# Tuning an antibody Fv against a Bacteroidales DUF3127 protein

The target was a DUF3127 domain-containing protein from Bacteroidales, or possibly one domain of it. Its binding site spread across a set of strands, a short helix and neighbouring loops, mixing charged side chains with nonpolar ones.

Target sequence: MEIKGKIIAVLPVRDGIGKTSGNEWKSREFVLETEESRPQSVCLQLMNANIDRYAVETGMTVHVKFDISARQWDNRWFNTLTAWEVTVIKDKEDVQS

The binder was an antibody Fv with a heavy chain (HC) and a light chain (LC).

Starting design: VH: EVKLEESGGGLVQPGGSMKLSCAASGFTFKFSVMDWVRQSPEKGLEWVAEIFSEASGGAIHYAESVKGRFTVSRDDSKSSVYLQMNSLRAEDTGIYYCSGRLFLYWGQGTLVTVSA VL: QVVLTQSPGIMSASPGEKVTITCSASSSVRSIYWFQQKPGTSPKLWIYSTSYLASGVPARFRGSGSGTSYSLTISRMEAEDAATYYCQQQAEGSNTFGGGTKLEIK

The two are predicted to dock like this:
């Protein structure tokens, strides 16, 4: 799955221990606004090494490839969008100037 | 305007050493992954080394062909990345490019010639 | 490590001809990047994420493929398209280029 938009927020890194694997993990969420005529806010996460590889910043326009998965909590289902590739289309300098 | 400028290339004898520099401007250097890529007529473009931002732990990777002989480093206060090349061989001859933001930005390259 | 094999190594095309350059991976990859390079200049990102044109790239260019088989296509060759094209697979510590395809104008 893929989406294009402008990054409007970058959230703090979260960490923890995987309940099934027992491995440490890190996650950084970022929010992009879609380029449609009625823009939508979409929250995605970067995991582990991808946080550092795809150093996202507010103001960038990016193309994102991601996987979607869901987890259940208290009889509700919550989607998670995990980015596996982020390409910078326009750096924040071009947008900020 | 983004700018990457490599320097430090030249002629060197086999077994010699050389240090390349790359000065960057126009983007957030300290958050960028930086790469070195070389080019020769025989092999075309060949990735050499990669250094992640210090904020991300500063991971460093080398192509197998240069591992143990080349050292990449960065100085975020000078927005610069370096490539120390030791035990140089004829097959290390080529144009060395500095690249930023996962191969989005490229410098003009600096020529390294390893010849007796 | 993933090995990328480009075909052909060199080709010529007349203006208006359809051009197809291929990139085969030794194992499945999720995405391929394409770079254009003209003599005396640095490589330029041309196609990212398999099929998306970089800024300023003419619409006659197209990228496609999946798994181990990828291609760059020019619907109608122009003189300015004469260059060397490299495919690339990007991964942490494993950023592999193909051997290049030199495209000449006839």
């Amino acid at each position: 799955m893929e989406i294009k938009g402008k990054i409007i927020a970058v959230l703090p890194v979260r960490d923890g221990i995987g309940k099934t694997s027992g491995n440490e993990w890190k996650s950084r969420e970022f929010v992009l606004e879609t380029e449609e005529s009625r823009p939508q806010s979409v929250c995605l996460q970067l995991m582990n090494a991808n946080i550092d590889r795809y150093a996202v910043e507010t103001g960038m326009t990016v193309h994102v490839k991601f996987d979607i998965s869901a987890r259940q909590w208290d009889n509700r289902w919550f989607n998670t969008l995990t980015a596996w590739e982020v390409t910078v289309i326009k750096d924040k300098e071009d947008v900020q100037s | 305007e983004v700018k990457l400028e490599e320097s430090g290339g030249g002629l060197v004898q086999p077994g010699g050493s050389m240090k390349l520099s790359c000065a960057a401007s126009g983007f957030t250097f300290k958050f960028s992954v930086m790469d070195w890529v070389r080019q020769s007529p025989e092999k075309g473009l060949e990735w050499v080394a990669e250094i992640f931002s210090e904020a991300s732990g500063g991971a460093i990777h080398y192509a197998e062909s240069v591992k143990g002989r080349f050292t990449v480093s960065r100085d975020d206060s000078k927005s610069s990345v370096y490539l120390q090349m030791n035990s140089l061989r004829a097959e290390d001859t080529g144009i060395y490019y500095c690249s930023g933001r996962l191969f989005l930005y490229w410098g003009q390259g600096t020529l390294v010639t390893v010849s007796a | 490590q993933v090995v990328l094999t480009q075909s052909p190594g060199i080709m010529s095309a007349s203006p208006g001809e359809k051009v197809t350059i291929t990139c085969s991976a030794s194992s499945s990859v999720r995405s391929i990047y394409w770079f254009q390079q003209k003599p005396g200049t640095s490589p330029k990102l041309w196609i990212y994420s398999t099929s998306y044109l970089a800024s300023g790239v003419p619409a006659r260019f197209r990228g496609s493929g999946s798994g181990t088989s990828y291609s760059l296509t020019i619907s109608r060759m122009e003189a300015e398209d004469a260059a060397t094209y490299y495919c690339q697979q990007q991964a942490e510590g494993s950023n592999t280029f193909g051997g290049g395809t030199k495209l000449e104008i006839k």

Numbering runs sequentially along each chain. Binder residues are labelled HC or LC, and unlabelled residues belong to the target. All structures were computed, and every outcome was judged from those models rather than measured. Each mutant was built on, and compared with, the running best.

## 1. LC p.Tyr48Arg

This framework substitution sharply reduced predicted binding. LC Tyr48 had rested against His63, Thr87 and Ile89 on the target's strands, whereas the arginine mutant could not be placed reliably. A flexible, charged side chain was probably a poor replacement for a flat ring on this largely uncharged patch.

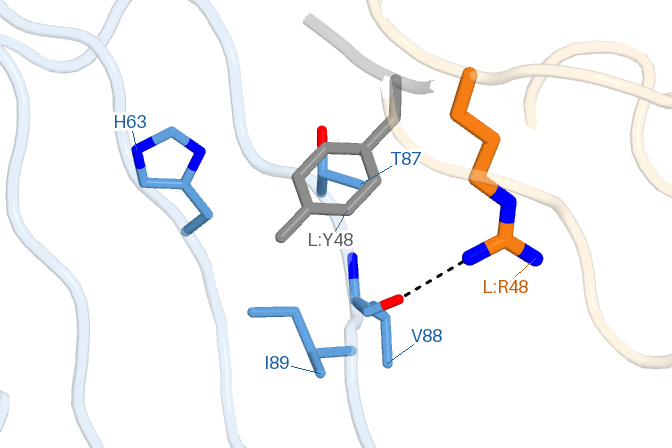
LC p.Tyr48Arg is shown near His63, Thr87, Val88 and Ile89, with the old side chain gray, the new one orange and target residues blue. In every panel, a dashed line is a polar contact in that particular model; the discussion ignores those that don't recur across predictions.

## 2. HC p.Glu54Lys / LC p.Tyr48Phe

Predicted binding was essentially unchanged by this pair. HC position 54, in CDR-H2, made no lasting contact with the target with either charge. LC Phe48 kept the packing against His63, Thr87 and Ile89, suggesting that the ring mattered more than its hydroxyl. The starting design remained the running best.

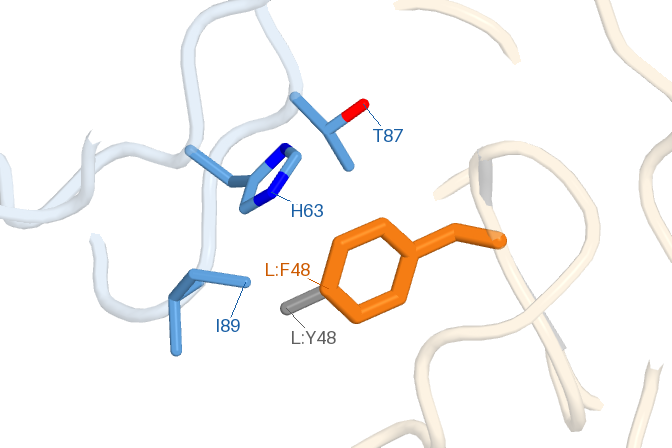
LC p.Tyr48Phe is shown beside His63, Thr87 and Ile89.

## 3. LC p.Tyr33Asp

With aspartate at this CDR-L1 position, predicted affinity fell. LC Tyr33 had both packed against Glu85 and hydrogen-bonded to it, but LC Asp33 held no stable contact. Aspartate is shorter and carries the same charge as glutamate, so both reach and repulsion may have worked against it. A new hydrogen bond from LC Gln90 to Arg53 did not compensate.

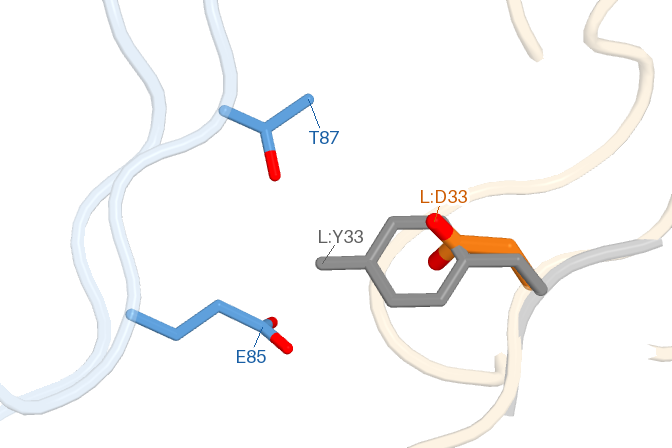
LC p.Tyr33Asp is shown with Glu85 and Thr87.

## 4. HC p.Leu104Val / LC p.Tyr48Phe

The modelled interface improved, and this mutant became the running best. In CDR-H3, HC Leu104 had leaned on Val88, while the smaller HC Val104 only grazed Thr87 and Val88. LC Phe48 again preserved the tyrosine's packing. These contacts did not explain the gain, and neither substitution had been tested alone.

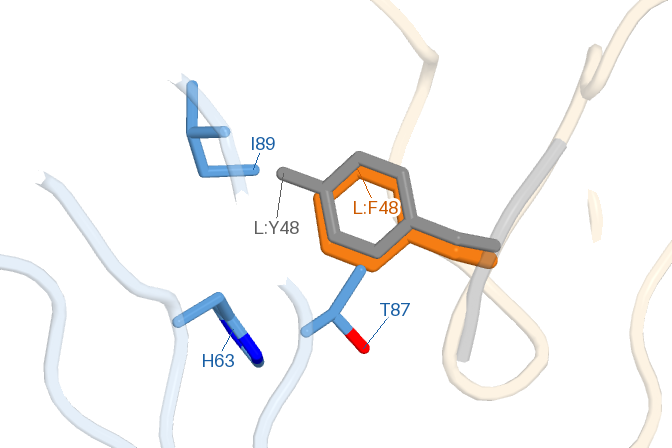
LC p.Tyr48Phe is shown against His63, Thr87 and Ile89.

## 5. HC p.Phe31Tyr / HC p.Tyr105Trp

Predicted affinity dropped steeply with these aromatic swaps. HC Phe31 in CDR-H1 had packed against Glu57, and HC Tyr105 in CDR-H3 had hydrogen-bonded to Asp91. The mutant yielded no dependable complex. Tryptophan lacks tyrosine's hydroxyl, and an added hydroxyl at HC position 31 might have crowded the target's loop, but their effects could not be separated.

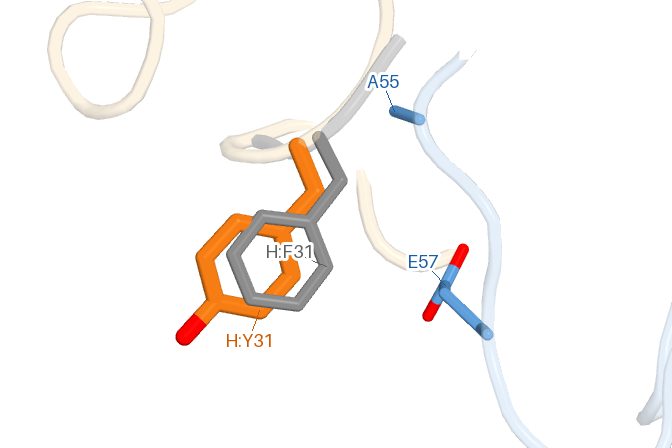
HC p.Phe31Tyr is overlaid on the earlier design's pose near Ala55 and Glu57.

## 6. HC p.Val104Ile / LC p.Tyr52Asp

Here the modelled interface deteriorated severely, leaving the binding position uncertain. HC Val104 had made only glancing contact, while LC Tyr52 in CDR-L2 had hydrogen-bonded to Glu2 and packed against Glu2 and His63. Trading that ring for a negative charge near Glu2 was a plausible cause, although the bulkier HC Ile104 could also have contributed.

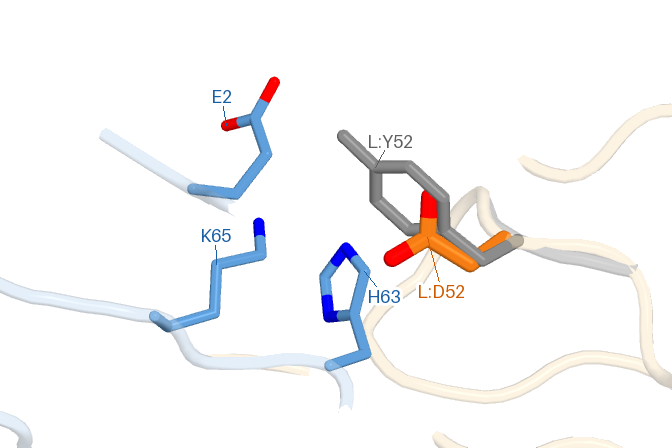
LC p.Tyr52Asp is overlaid on the earlier design's pose beside Glu2, His63 and Lys65.

## 7. HC p.Val33Thr

This CDR-H1 substitution greatly reduced predicted binding. HC Val33 had packed against Arg53 in the target's helix, and no trustworthy arrangement emerged with threonine. The two side chains are similar in shape, but threonine replaces a methyl with a hydroxyl. In this background, that polar group may have lacked a suitable partner.

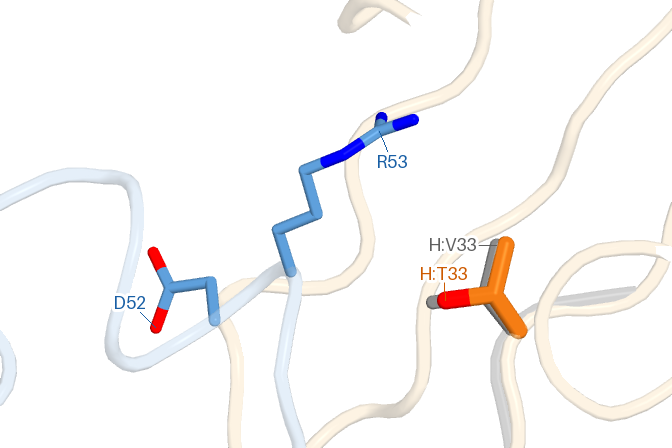
HC p.Val33Thr is overlaid on the earlier design's pose next to Asp52 and Arg53.

## 8. LC p.Tyr33His

Predicted affinity rose with histidine, which was carried into the running best. LC His33 kept the hydrogen bond to Glu85, though not the tyrosine's packing. Nearby, LC Ser31 gained packing against Trp84, and LC Ser49 against Lys65. The smaller ring may have let the light chain settle closer while still donating a hydrogen bond, something aspartate could not readily do.

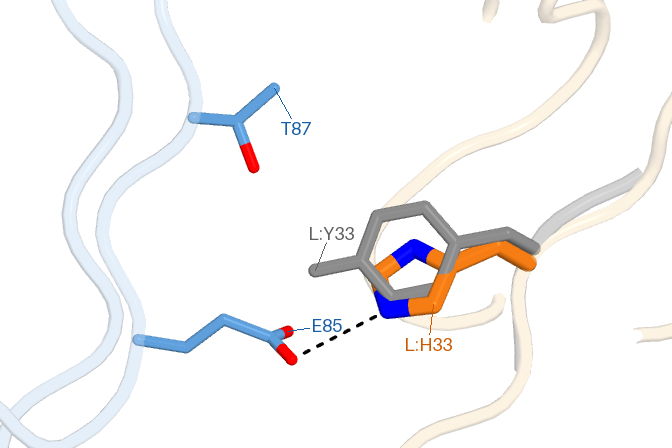
LC p.Tyr33His is shown beside Glu85 and Thr87.

## 9. HC p.Thr28Asn / HC p.Val33Thr

Together, these CDR-H1 substitutions reduced predicted binding. HC Asn28 retained the threonine's hydrogen bond and packing with Glu57. HC Thr33, however, only brushed Arg53, and HC Arg101 lost its hydrogen bond to the Ala55 backbone. Giving up packing without gaining a polar contact may have been costly, though the blame could not be assigned to one substitution.

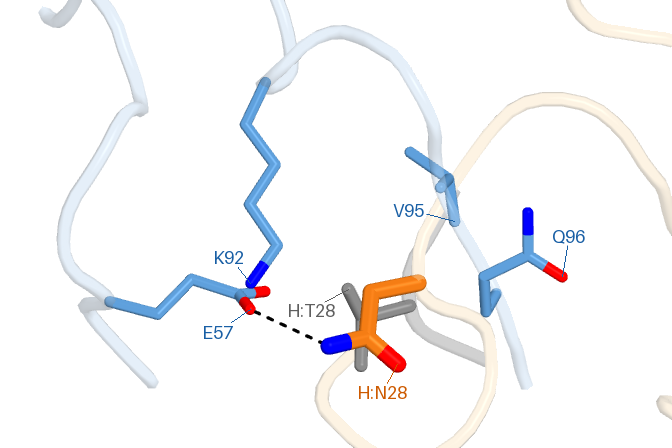
HC p.Thr28Asn is shown with Glu57, Lys92, Val95 and Gln96.

## 10. HC p.Arg101Asn

Predicted affinity fell heavily after this CDR-H3 substitution. HC Arg101 had formed salt bridges with Glu57 and Asp91, hydrogen-bonded to the Ala55 backbone, and packed against Met60 and Val88. The asparagine mutant had no convincing placement. Short and neutral, asparagine presumably could neither span this site nor balance its acidic side chains.

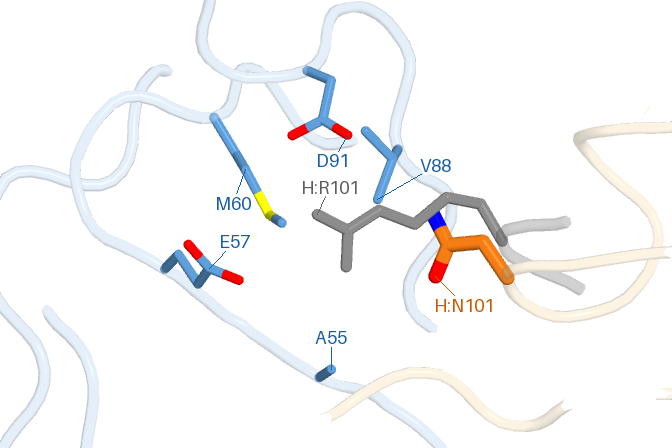
HC p.Arg101Asn is shown among Ala55, Glu57, Met60, Val88 and Asp91.

## 11. LC p.Arg30His

The modelled interface deteriorated drastically with this CDR-L1 substitution. LC Arg30 had made a salt bridge with Asp67 while lying against Trp84, and the histidine mutant could not be positioned with confidence. Histidine is shorter and mostly uncharged at neutral pH, so it probably could not serve both partners.

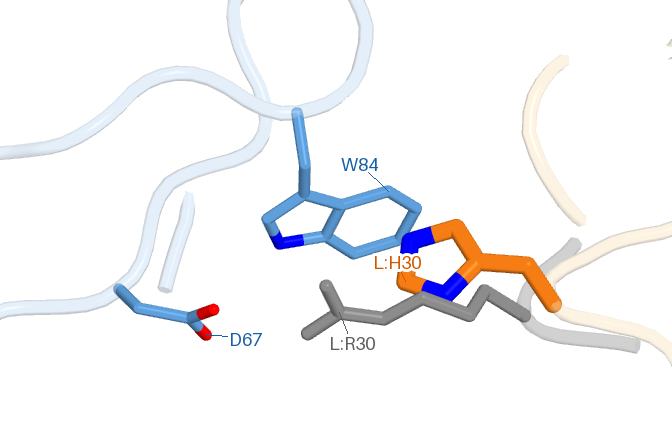
LC p.Arg30His is overlaid on the earlier design's pose near Asp67 and Trp84.

## 12. HC p.Thr28Ile / LC p.Ser31Pro

This pairing left predicted binding much reduced, with no reliable complex. HC Thr28 had hydrogen-bonded to Glu57 and packed against it, while LC Ser31 had hydrogen-bonded to Glu85 and touched Trp84. Both substitutions removed a hydroxyl, and proline also restricts the backbone. Either change could have been responsible.

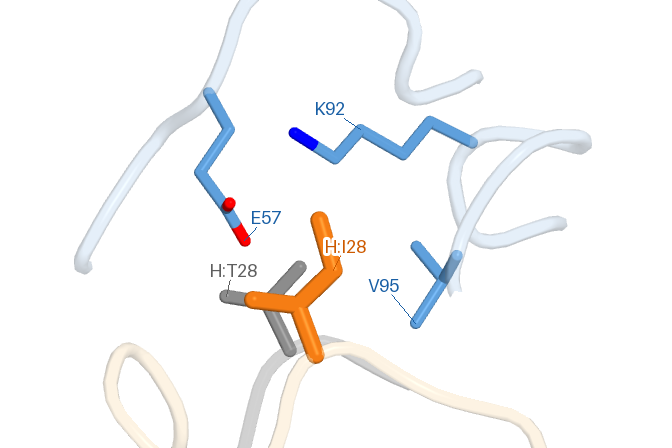
HC p.Thr28Ile is overlaid on the earlier design's pose near Glu57, Lys92 and Val95.

## 13. LC p.Phe48Tyr

Restoring the original tyrosine left predicted binding about the same, and the running best kept phenylalanine. Both rings packed against His63, Thr87 and Ile89. Their interchangeability suggested that the gain in mutant 4 had come mainly from HC Val104, although the background had since changed.

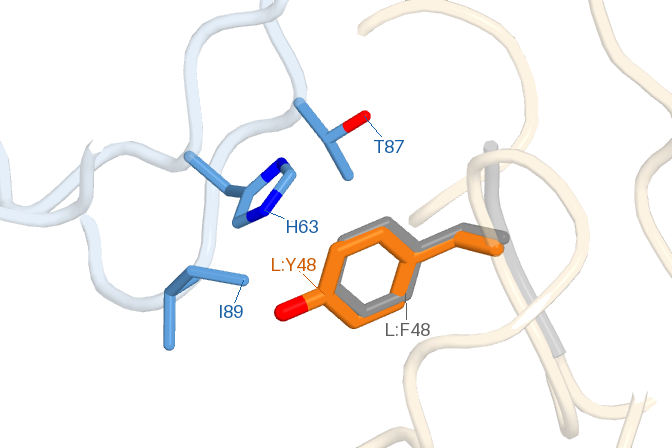
LC p.Phe48Tyr is shown against His63, Thr87 and Ile89.

## 14. LC p.Phe48Tyr / LC p.Ser49Leu

Predicted affinity fell a long way for this mutant. LC Tyr48 kept its packing and added a hydrogen bond to His63. In CDR-L2, LC Leu49 touched His63, Lys65, Glu85 and Thr87 but lacked the serine's hydrogen bond to Glu85. Elsewhere, HC Arg101 lost its packing on Met60 and Val88, and LC Ser31 lost Trp84.

Since the tyrosine alone had made little difference, leucine was the likely cause. Its bulk may have wedged the partners apart, so that extra local contact came at the expense of the overall fit.

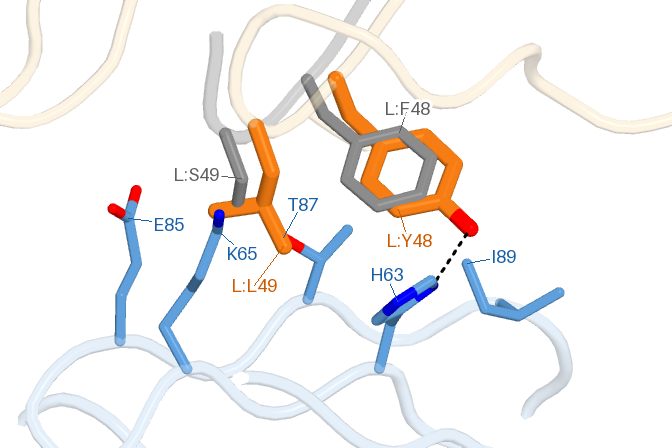
LC p.Phe48Tyr / LC p.Ser49Leu is shown with His63, Lys65, Glu85, Thr87 and Ile89.

## 15. HC p.Phe29Leu / HC p.Val33Thr

Predicted binding improved with this CDR-H1 pair, and both substitutions entered the running best. HC position 29 had no persistent target contact before or after. HC Thr33 replaced the valine's packing with a hydrogen bond to the Arg53 backbone, and in CDR-H2, HC Ser53 and HC Ala55 gained hydrogen bonds to Asp52 through their backbones. HC Thr28 lost its packing on Glu57, and HC Ser56 its packing on Asp52.

Threonine had reduced predicted binding in mutants 7 and 9, so its value seemed to depend on context. HC Leu29 may have shifted the loops enough to give the hydroxyl a partner, but it was never tested alone.

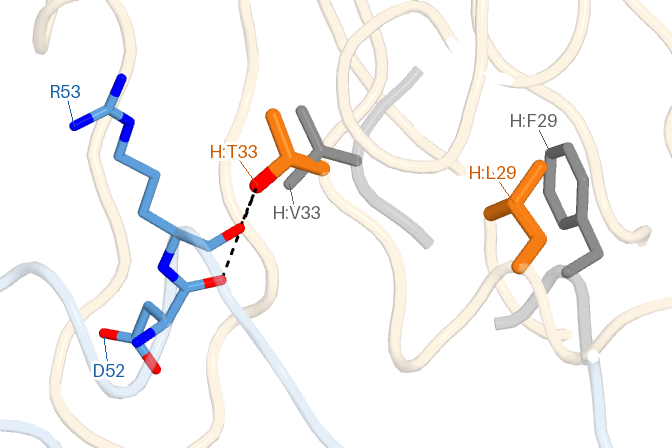
HC p.Phe29Leu / HC p.Val33Thr is shown with Asp52 and Arg53.

## The resulting design

Mutant 15 was the overall best, with a confidently modelled interface and predicted binding far better than at the start. It carried HC p.Phe29Leu / HC p.Val33Thr / HC p.Leu104Val / LC p.Tyr33His / LC p.Tyr48Phe.

Final design: VH: EVKLEESGGGLVQPGGSMKLSCAASGFTLKFSTMDWVRQSPEKGLEWVAEIFSEASGGAIHYAESVKGRFTVSRDDSKSSVYLQMNSLRAEDTGIYYCSGRLFVYWGQGTLVTVSA VL: QVVLTQSPGIMSASPGEKVTITCSASSSVRSIHWFQQKPGTSPKLWIFSTSYLASGVPARFRGSGSGTSYSLTISRMEAEDAATYYCQQQAEGSNTFGGGTKLEIK

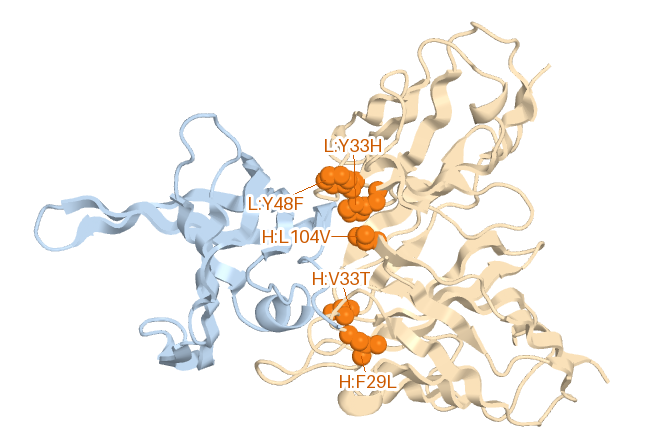
The whole final complex is shown with the target pale blue, the binder pale orange and the side chains that differ from the start as orange spheres.

## What this target wants from a binder

The predictions favored long, positive side chains at HC Arg101, between Glu57 and Asp91, and at LC Arg30, beside Asp67 and Trp84. They favored an aromatic ring, phenylalanine or tyrosine, at LC position 48 over His63, Thr87 and Ile89. Around Glu85, the preference was for compact hydrogen-bond donors: LC His33, LC Ser31 and LC Ser49.

At the helix, the best model paired Asp52 with the CDR-H2 backbone and Arg53 with HC Thr33, a residue favored only alongside HC Leu29. Valine appeared to suit HC position 104. HC Thr28, HC Phe31, HC Tyr105 and LC Tyr52 looked worth keeping, though they had only been changed in pairs.

The predictions argued against shortening either arginine, putting a charge at LC position 48, placing aspartate next to the target's glutamates, or adding bulk at LC position 49.